The target is a bacterial acylphosphatase: MITRFRLHIQGKVQGVFYRKSAQIHALSLNLKGWVRNLPDGSVEAEIEGDPEACQAMIQWCRQGPPMAQIRDVAVEEIPVCGDTQFIVRK

The starting antibody Fv, numbered sequentially along each chain: VH: EVQLQQSGPELVKPGASVKISCKASGYTFTEFKINWMKQSPEKSLEWIGEINTGSGSTTDNQKFKAKATLTVDKSSSTAYMQLKSLTSEDSAVYYCARHPGFYWGQGTSVTVSS VL: DIVLTQSPASLAVSLGQRATISCRASESVSIEDVNLLQWYQQKPGQPPKVLIYAGSYLRSGVPARFSGSGSGTDFSLNIHPVEEDDIAMYFCQQIIKKPTTFGGGTKLEIK

Here is the predicted structure of the unmutated complex.
Amino acid sequence: MITRFRLHIQGKVQGVFYRKSAQIHALSLNLKGWVRNLPDGSVEAEIEGDPEACQAMIQWCRQGPPMAQIRDVAVEEIPVCGDTQFIVRK
Amino acid sequence: EVQLQQSGPELVKPGASVKISCKASGYTFTEFKINWMKQSPEKSLEWIGEINTGSGSTTDNQKFKAKATLTVDKSSSTAYMQLKSLTSEDSAVYYCARHPGFYWGQGTSVTVSS
Amino acid sequence: DIVLTQSPASLAVSLGQRATISCRASESVSIEDVNLLQWYQQKPGQPPKVLIYAGSYLRSGVPARFSGSGSGTDFSLNIHPVEEDDIAMYFCQQIIKKPTTFGGGTKLEIK
């Protein structure tokens, strides 16, 4: 069984390599989906894969890369959509 | 529940071959790669290779390329590793694991004795 | 191939004290501040069990007395306080490059 989550990451999270680090970490967990910057300075992601790997990724997102300052990570389970990659979106 | 059930212990003579099975359950077999590891009696772990269970393509550790052949049977959700031309140096416990390593089979002991 | 050197090879620690296990890589196992290194526990007759992924993140269900730290080429696994259930072999593994490789292991005993 695989699961999918939408994440909304708030704080000092742009310009700190958050998206690239998230992509590397998600790939190491065999997760699919995407990550992007939003105009309001937050980061949005969708992650899909093994439930335990998804929880591991969510845990990472709450810490982020060293220069990030995470205020909040909102998590919502959403329907699986069958992504085959994990990409950085524009 | 994700489970990887391996075939039982093998006691074989030098020069023989064995085929170890790894039956997956609790998930969609073709969605995850299967990795194989060797653990020598002195407890060192070595990666043998991995197989893409959907395509059947493999990435092999060059050290084991002539020794081990990885295959899958999608219809039975089973990965296989065949070890050829066995010597005493091949005596070990062999594991399958689902990438990225959160789920391991119970191990298969192979003993090569003359 | 990336060589992982663990030290010590064996370690005897009193109950309640701290155990520290080192893993040194022959080249960096970090990309963009992501540490592609895992720690395993293995008890006799059992497969290895992941304790820590990405250098410092505990797998769900692993007690908080386990922790990982480090980056680049130098990593540590800490167990504090050590309990009887912690008697096991411990391995590091890099997953940055194939062939993925393991450290030689550290045996933890209670003194």
């Amino acid at each position: 069984m695989i699961t999918r989550f939408r994440l909304h990451i708030q704080g000092k999270v742009q310009g700190v390599f958050y998206r690239k680090s998230a992509q590397i970490h998600a790939l190491s967990l065999n997760l699919k989906g995407w990550v992007r910057n939003l105009p309001d300075g937050s980061v949005e992601a969708e992650i899909e894969g093994d439930p335990e790997a998804c929880q591991a990724m969510i845990q990472w997102c709450r810490q982020g890369p060293p220069m990030a300052q995470i205020r909040d990570v909102a998590v919502e389970e959403i329907p699986v959509c069958g992504d085959t990659q994990f990409i950085v979106r524009k | 529940e994700v489970q990887l059930q391996q075939s039982g212990p093998e006691l074989v003579k030098p020069g023989a071959s064995v085929k170890i099975s790894c039956k997956a359950s609790g998930y969609t077999f073709t969605e995850f790669k299967i990795n194989w590891m060797k653990q020598s009696p002195e407890k060192s772990l070595e990666w043998i290779g991995e197989i893409n269970t959907g395509s059947g393509s493999t990435t092999d550790n060059q050290k084991f390329k002539a020794k081990a052949t990885l295959t899958v049977d999608k219809s039975s959700s089973t990965a296989y590793m065949q070890l050829k031309s066995l010597t005493s140096e091949d005596s070990a416990v062999y594991y399958c694991a689902r990438h990225p390593g959160f789920y391991w089979g119970q191990g298969t002991s192979v003993t090569v004795s003359s | 191939d990336i060589v992982l050197t663990q030290s010590p090879a064996s370690l005897a620690v009193s109950l309640g004290q701290r155990a520290t296990i080192s893993c040194r890589a022959s080249e960096s196992v970090s990309i963009e501040d992501v540490n592609l290194l895992q720690w395993y526990q293995q008890k006799p007759g059992q497969p290895p069990k992941v304790l820590i992924y990405a250098g410092s993140y505990l797998r769900s269900g692993v007690p908080a007395r386990f922790s990982g730290s480090g980056s680049g080429t130098d990593f540590s696994l800490n167990i504090h306080p050590v309990e009887e259930d912690d008697i096991a072999m411990y391995f590091c593994q890099q997953i940055i490059k194939k062939p993925t490789t393991f450290g030689g292991g550290t045996k933890l005993e209670i003194k």

All structures here are model-generated, and the binding effects are predicted from them rather than measured.

## Design 1: Two aromatic rings

Heavy F32L + light Y53A is predicted to diminish binding sharply. In the starting baseline, heavy F32 in CDR-H1 rests against target I2 and D50. Light Y53, a framework residue, lies against target H25 and A56 and hydrogen-bonds to Q59 and the A56 backbone. The smaller replacements probably leave gaps, but the mutant cannot be placed reliably, and neither mutation can be blamed alone.

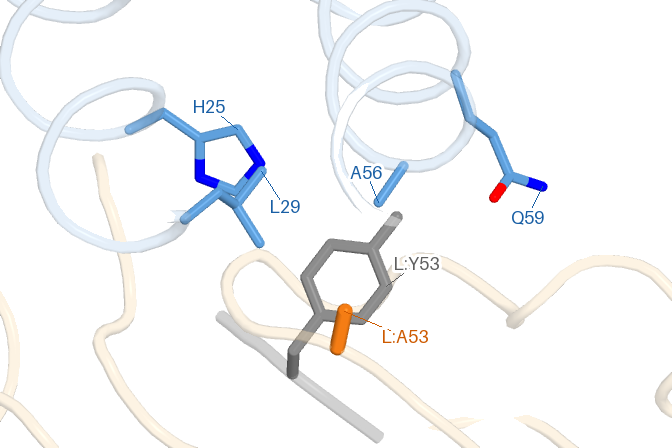
Light Y53A, with the old side chain gray, the new one orange, and target H25, L29, A56 and Q59 blue. Dashes in these pictures mark polar contacts in a single prediction; a bond that most other predictions lack is treated as absent in the text.

## Design 2: Lysine in CDR-L3

Light K97Q is predicted to be neutral. Neither side chain makes lasting contact with the target, so this charge appears to matter little. The baseline stays.

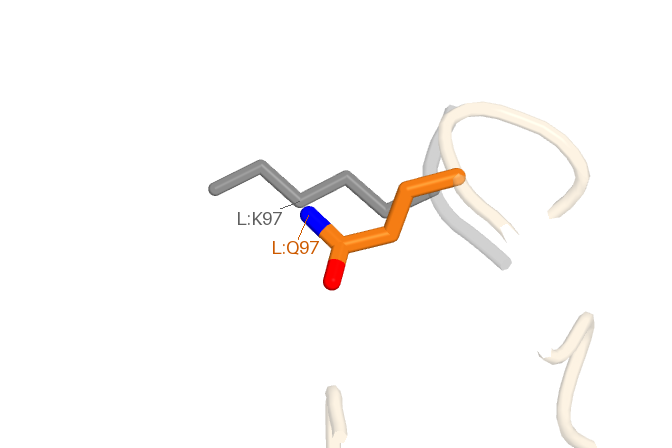
Light K97Q, with no target residue close enough to draw.

## Design 3: Arginine and leucine

Heavy R98H + light L58Y underperforms badly in silico. Heavy R98 in CDR-H3 forms a salt bridge with target D50, while light L58 in CDR-L2 only grazes target Q59. Histidine is shorter than arginine and mostly uncharged, so a broken bridge is plausible. There is no dependable structure to check, however, and the new tyrosine may contribute.

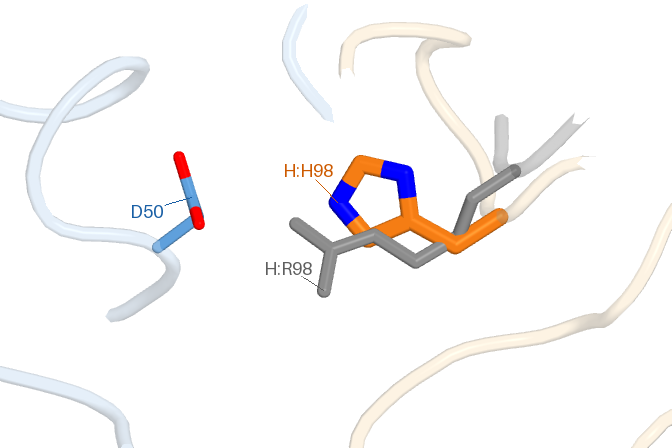
Heavy R98H beside target D50.

## Design 4: An amide in CDR-L1

Light L36Q is computed to be strongly unfavorable. The leucine sits against I24 on a target helix, pairing two hydrophobic side chains. With glutamine, no clear binding arrangement emerges, which suggests that a polar amide is a poor partner for I24.

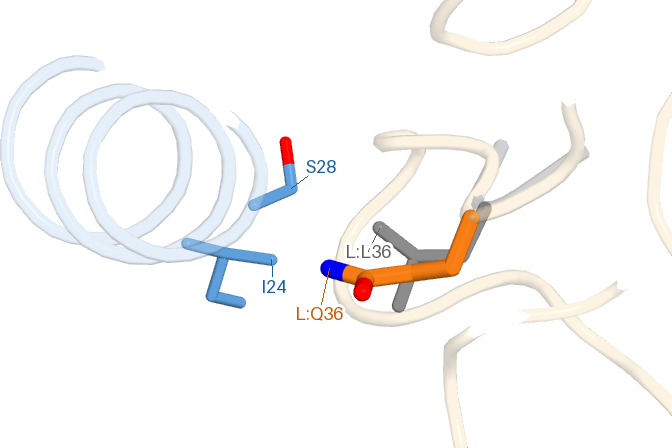
Light L36Q with target I24 and S28.

## Design 5: Two light-chain loops

Light E32A + light Y57F outperforms the baseline in silico and replaces it. In CDR-L1, alanine gives up contact with target I24 but keeps K20 and the backbone hydrogen bond to S21. In CDR-L2, phenylalanine loses the hydrogen bond to target Q63 yet still lies against Q59, W60 and Q63. Shedding polar groups may lower the cost of displacing water, though the two effects cannot be separated.

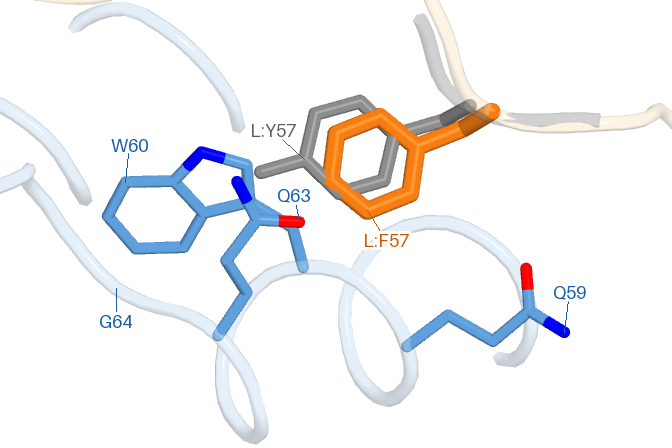
Light Y57F with target Q59, W60, Q63 and G64.

## Design 6: Histidine in CDR-H3

Heavy H99F is predicted to boost binding. Histidine touches target N30, whereas phenylalanine reaches both N30 and S28. The larger ring probably covers more of the surface where the target helix runs into a loop. The mutation joins the baseline.

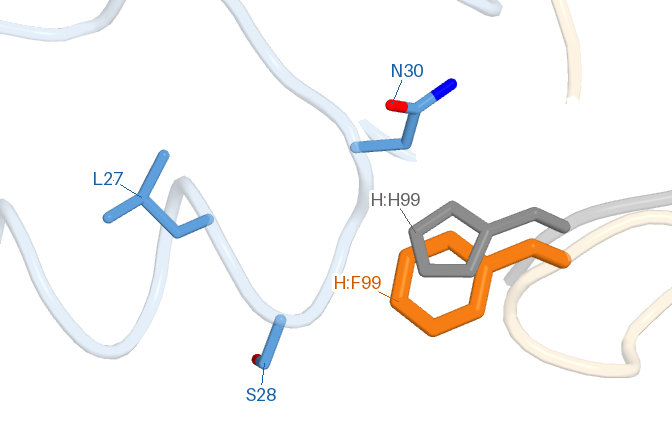
Heavy H99F near target L27, S28 and N30.

## Design 7: A pair of lysines

Heavy R98K + light Y53K is predicted to be highly deleterious. In the baseline, heavy R98 pairs with target D50, and light Y53 covers target H25, L29 and A56 while hydrogen-bonding to the A56 backbone. Lysine is positive but has neither arginine's forked tip nor tyrosine's flat ring. Either loss could matter, and the mutant's modelled position is too uncertain to say which.

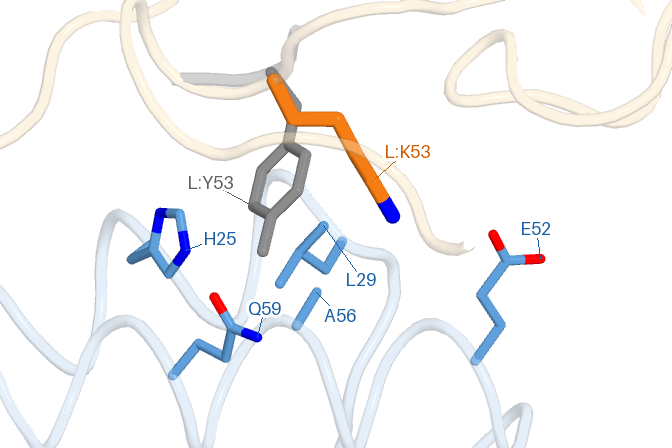
Light Y53K laid onto the earlier design's pose, with target H25, L29, E52, A56 and Q59.

## Design 8: Glycine in CDR-H3

Heavy G101L is computed to be favorable and is carried forward. Neither residue consistently touches the target, but neighboring heavy F102 regains a contact with target L29, and light Y53 recovers its hydrogen bond to target Q59. The benefit seems indirect, perhaps because leucine restricts a loop that glycine leaves flexible.

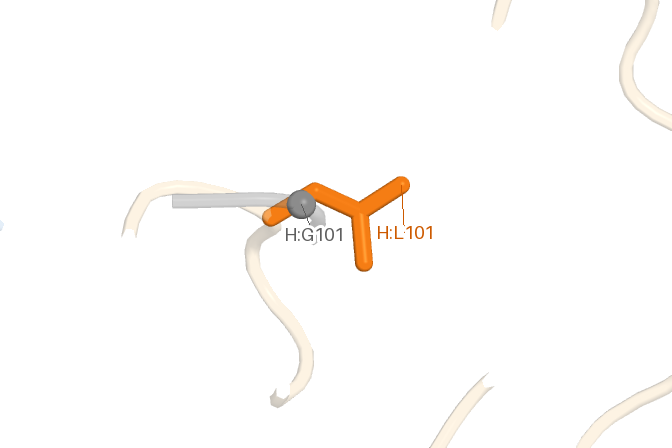
Heavy G101L, with no target residue near enough to show.

## Design 9: Two hydroxyl groups

Heavy F102Y + light F57Y underperforms the baseline in silico. The CDR-H3 tyrosine stays against target E52 but trades L29 for target A53. Light Y57 restores the hydrogen bond to target Q63 and keeps W60, while losing Q59. The added bond may not repay the altered packing, although either mutation could be responsible.

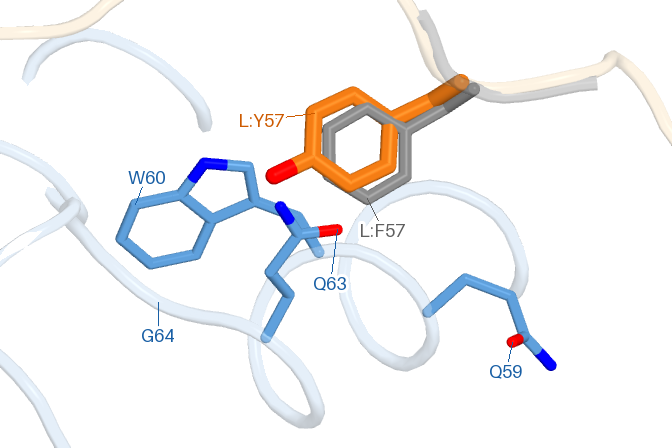
Light F57Y alongside target Q59, W60, Q63 and G64.

## Design 10: Leucine in CDR-L2

Light L58G leaves predicted binding essentially unchanged and is not kept. Leucine and glycine both merely brush target Q59, so the side chain looks dispensable. That points toward heavy R98H as the trouble in design 3, without proving that tyrosine fits here.

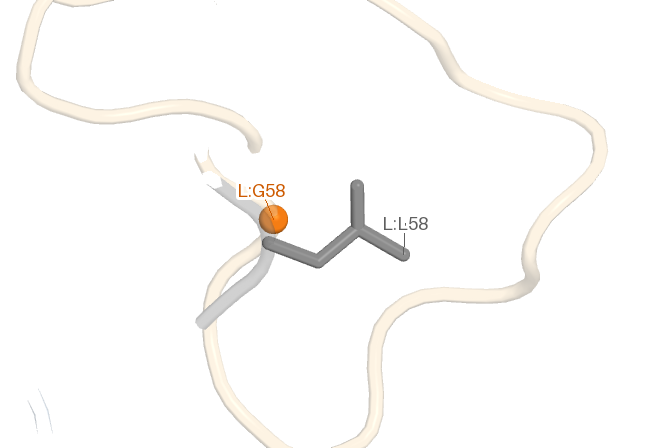
Light L58G, with no target residue within drawing range.

## Design 11: Glycine in CDR-H1

For heavy G26Y, the predicted effect is neutral. Glycine has a glancing contact with target M1, and tyrosine finds no stable partner. Elsewhere, light Y53 loses its hydrogen bond to target Q59, hinting that this bond is not essential. The baseline keeps its glycine.

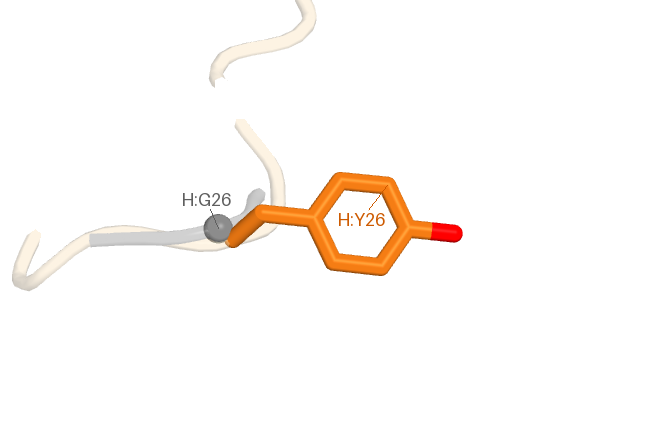
Heavy G26Y, with no target residue close enough to appear.

## Design 12: Two reversions

Heavy F99H + light A32E is predicted to diminish binding. Heavy H99 retains target N30 but loses S28, consistent with the preference for phenylalanine in design 6. Light E32 regains target I24 while keeping K20 and the backbone bond to S21. That extra contact does not rescue the pair, and glutamate's own effect remains unresolved.

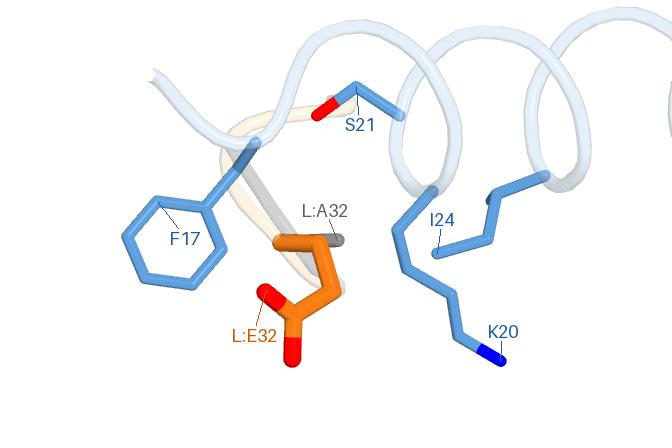
Light A32E with target F17, K20, S21 and I24.

## Design 13: CDR-H1 and CDR-L1

Heavy F32H + light D33G is predicted to be beneficial and becomes the baseline. Histidine exchanges packing against target I2 and D50 for a hydrogen bond to target N30, and heavy E31 adds a backbone hydrogen bond to the same residue. Meanwhile, light G33 only skims target P66, where aspartate made fuller contact, and heavy F102 loses target L29. The new bonds may outweigh the lost packing, but neither mutation is tested alone.

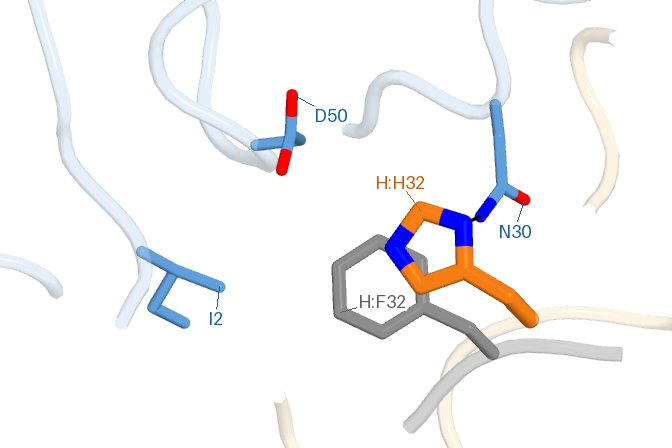
Heavy F32H with target I2, N30 and D50.

## Design 14: Tyrosine and serine

Heavy Y103F + light S56L is computed to be unfavorable. Without its hydroxyl, heavy F103 in CDR-H3 loses the hydrogen bond to target E52 and hardly reaches it. In CDR-L2, leucine gives up serine's faint contact with target Q63. Heavy E31 gains contact with target I2, apparently too little to compensate. The missing bond is the likelier cause, though it is not isolated.

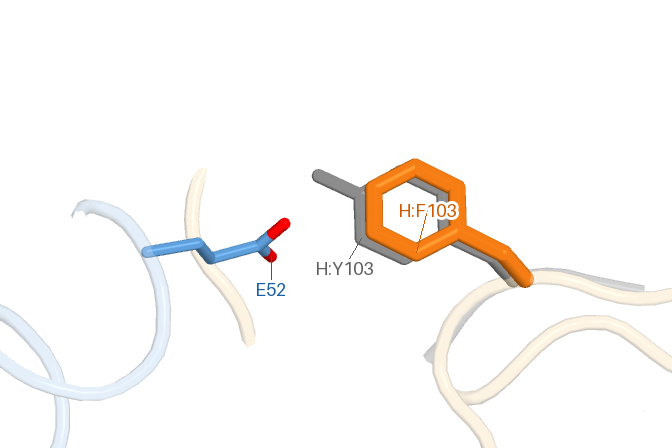
Heavy Y103F beside target E52.

## Design 15: A shorter acid

Heavy E31D performs about as well as the baseline in silico and is not adopted. Both versions of this CDR-H1 residue make a backbone hydrogen bond to target N30, which may explain why side-chain length makes little difference.

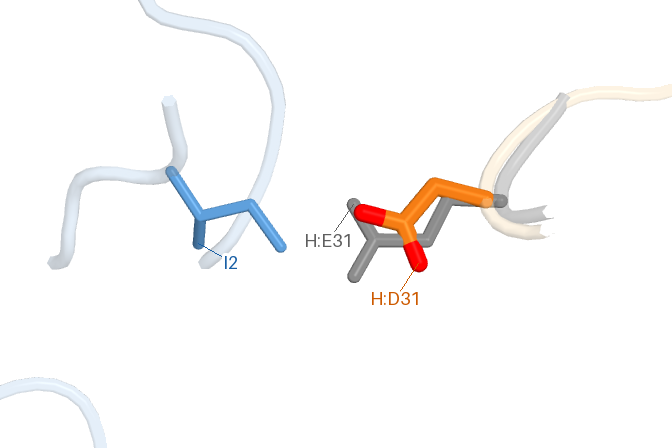
Heavy E31D near target I2.

## What this target wants

Design 13 is the best overall and far outperforms the starting antibody in silico. It carries heavy F32H + H99F + G101L and light E32A + D33G + Y57F.

Its sequence: VH: EVQLQQSGPELVKPGASVKISCKASGYTFTEHKINWMKQSPEKSLEWIGEINTGSGSTTDNQKFKAKATLTVDKSSSTAYMQLKSLTSEDSAVYYCARFPLFYWGQGTSVTVSS VL: DIVLTQSPASLAVSLGQRATISCRASESVSIAGVNLLQWYQQKPGQPPKVLIYAGSFLRSGVPARFSGSGSGTDFSLNIHPVEEDDIAMYFCQQIIKKPTTFGGGTKLEIK

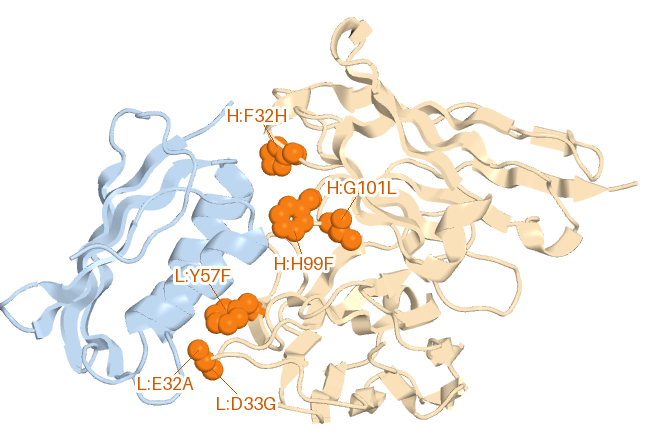
The final complex, with the target pale blue, the binder pale orange, and side chains that differ from the start as orange spheres.

The predictions favor hydrophobic and aromatic light-chain residues along the target's helices. Light I31, V34 and L36 gather around target I24, light Y53 covers H25 and A56, and light F57 meets Q59, W60 and Q63. Small residues at light 32 and 33 fit too, though their support, like that for F57, comes from paired mutations.

At the target's acidic patch, the favored partners are positive or donate hydrogen bonds: heavy R98 for D50, and heavy Y103 and light R59 for E52. Nearby, heavy P100 rests on target L29 and heavy F102 on E52. Target N30 takes hydrogen bonds from heavy E31 and H32. The clearest individual gains are phenylalanine at heavy 99, spanning target S28 and N30, and leucine at heavy 101, which seems to help indirectly.

Above all, the predictions argue against a polar replacement such as glutamine at light 36. Paired mutations also caution against replacing heavy R98 or light Y53, or removing the hydroxyl of heavy Y103.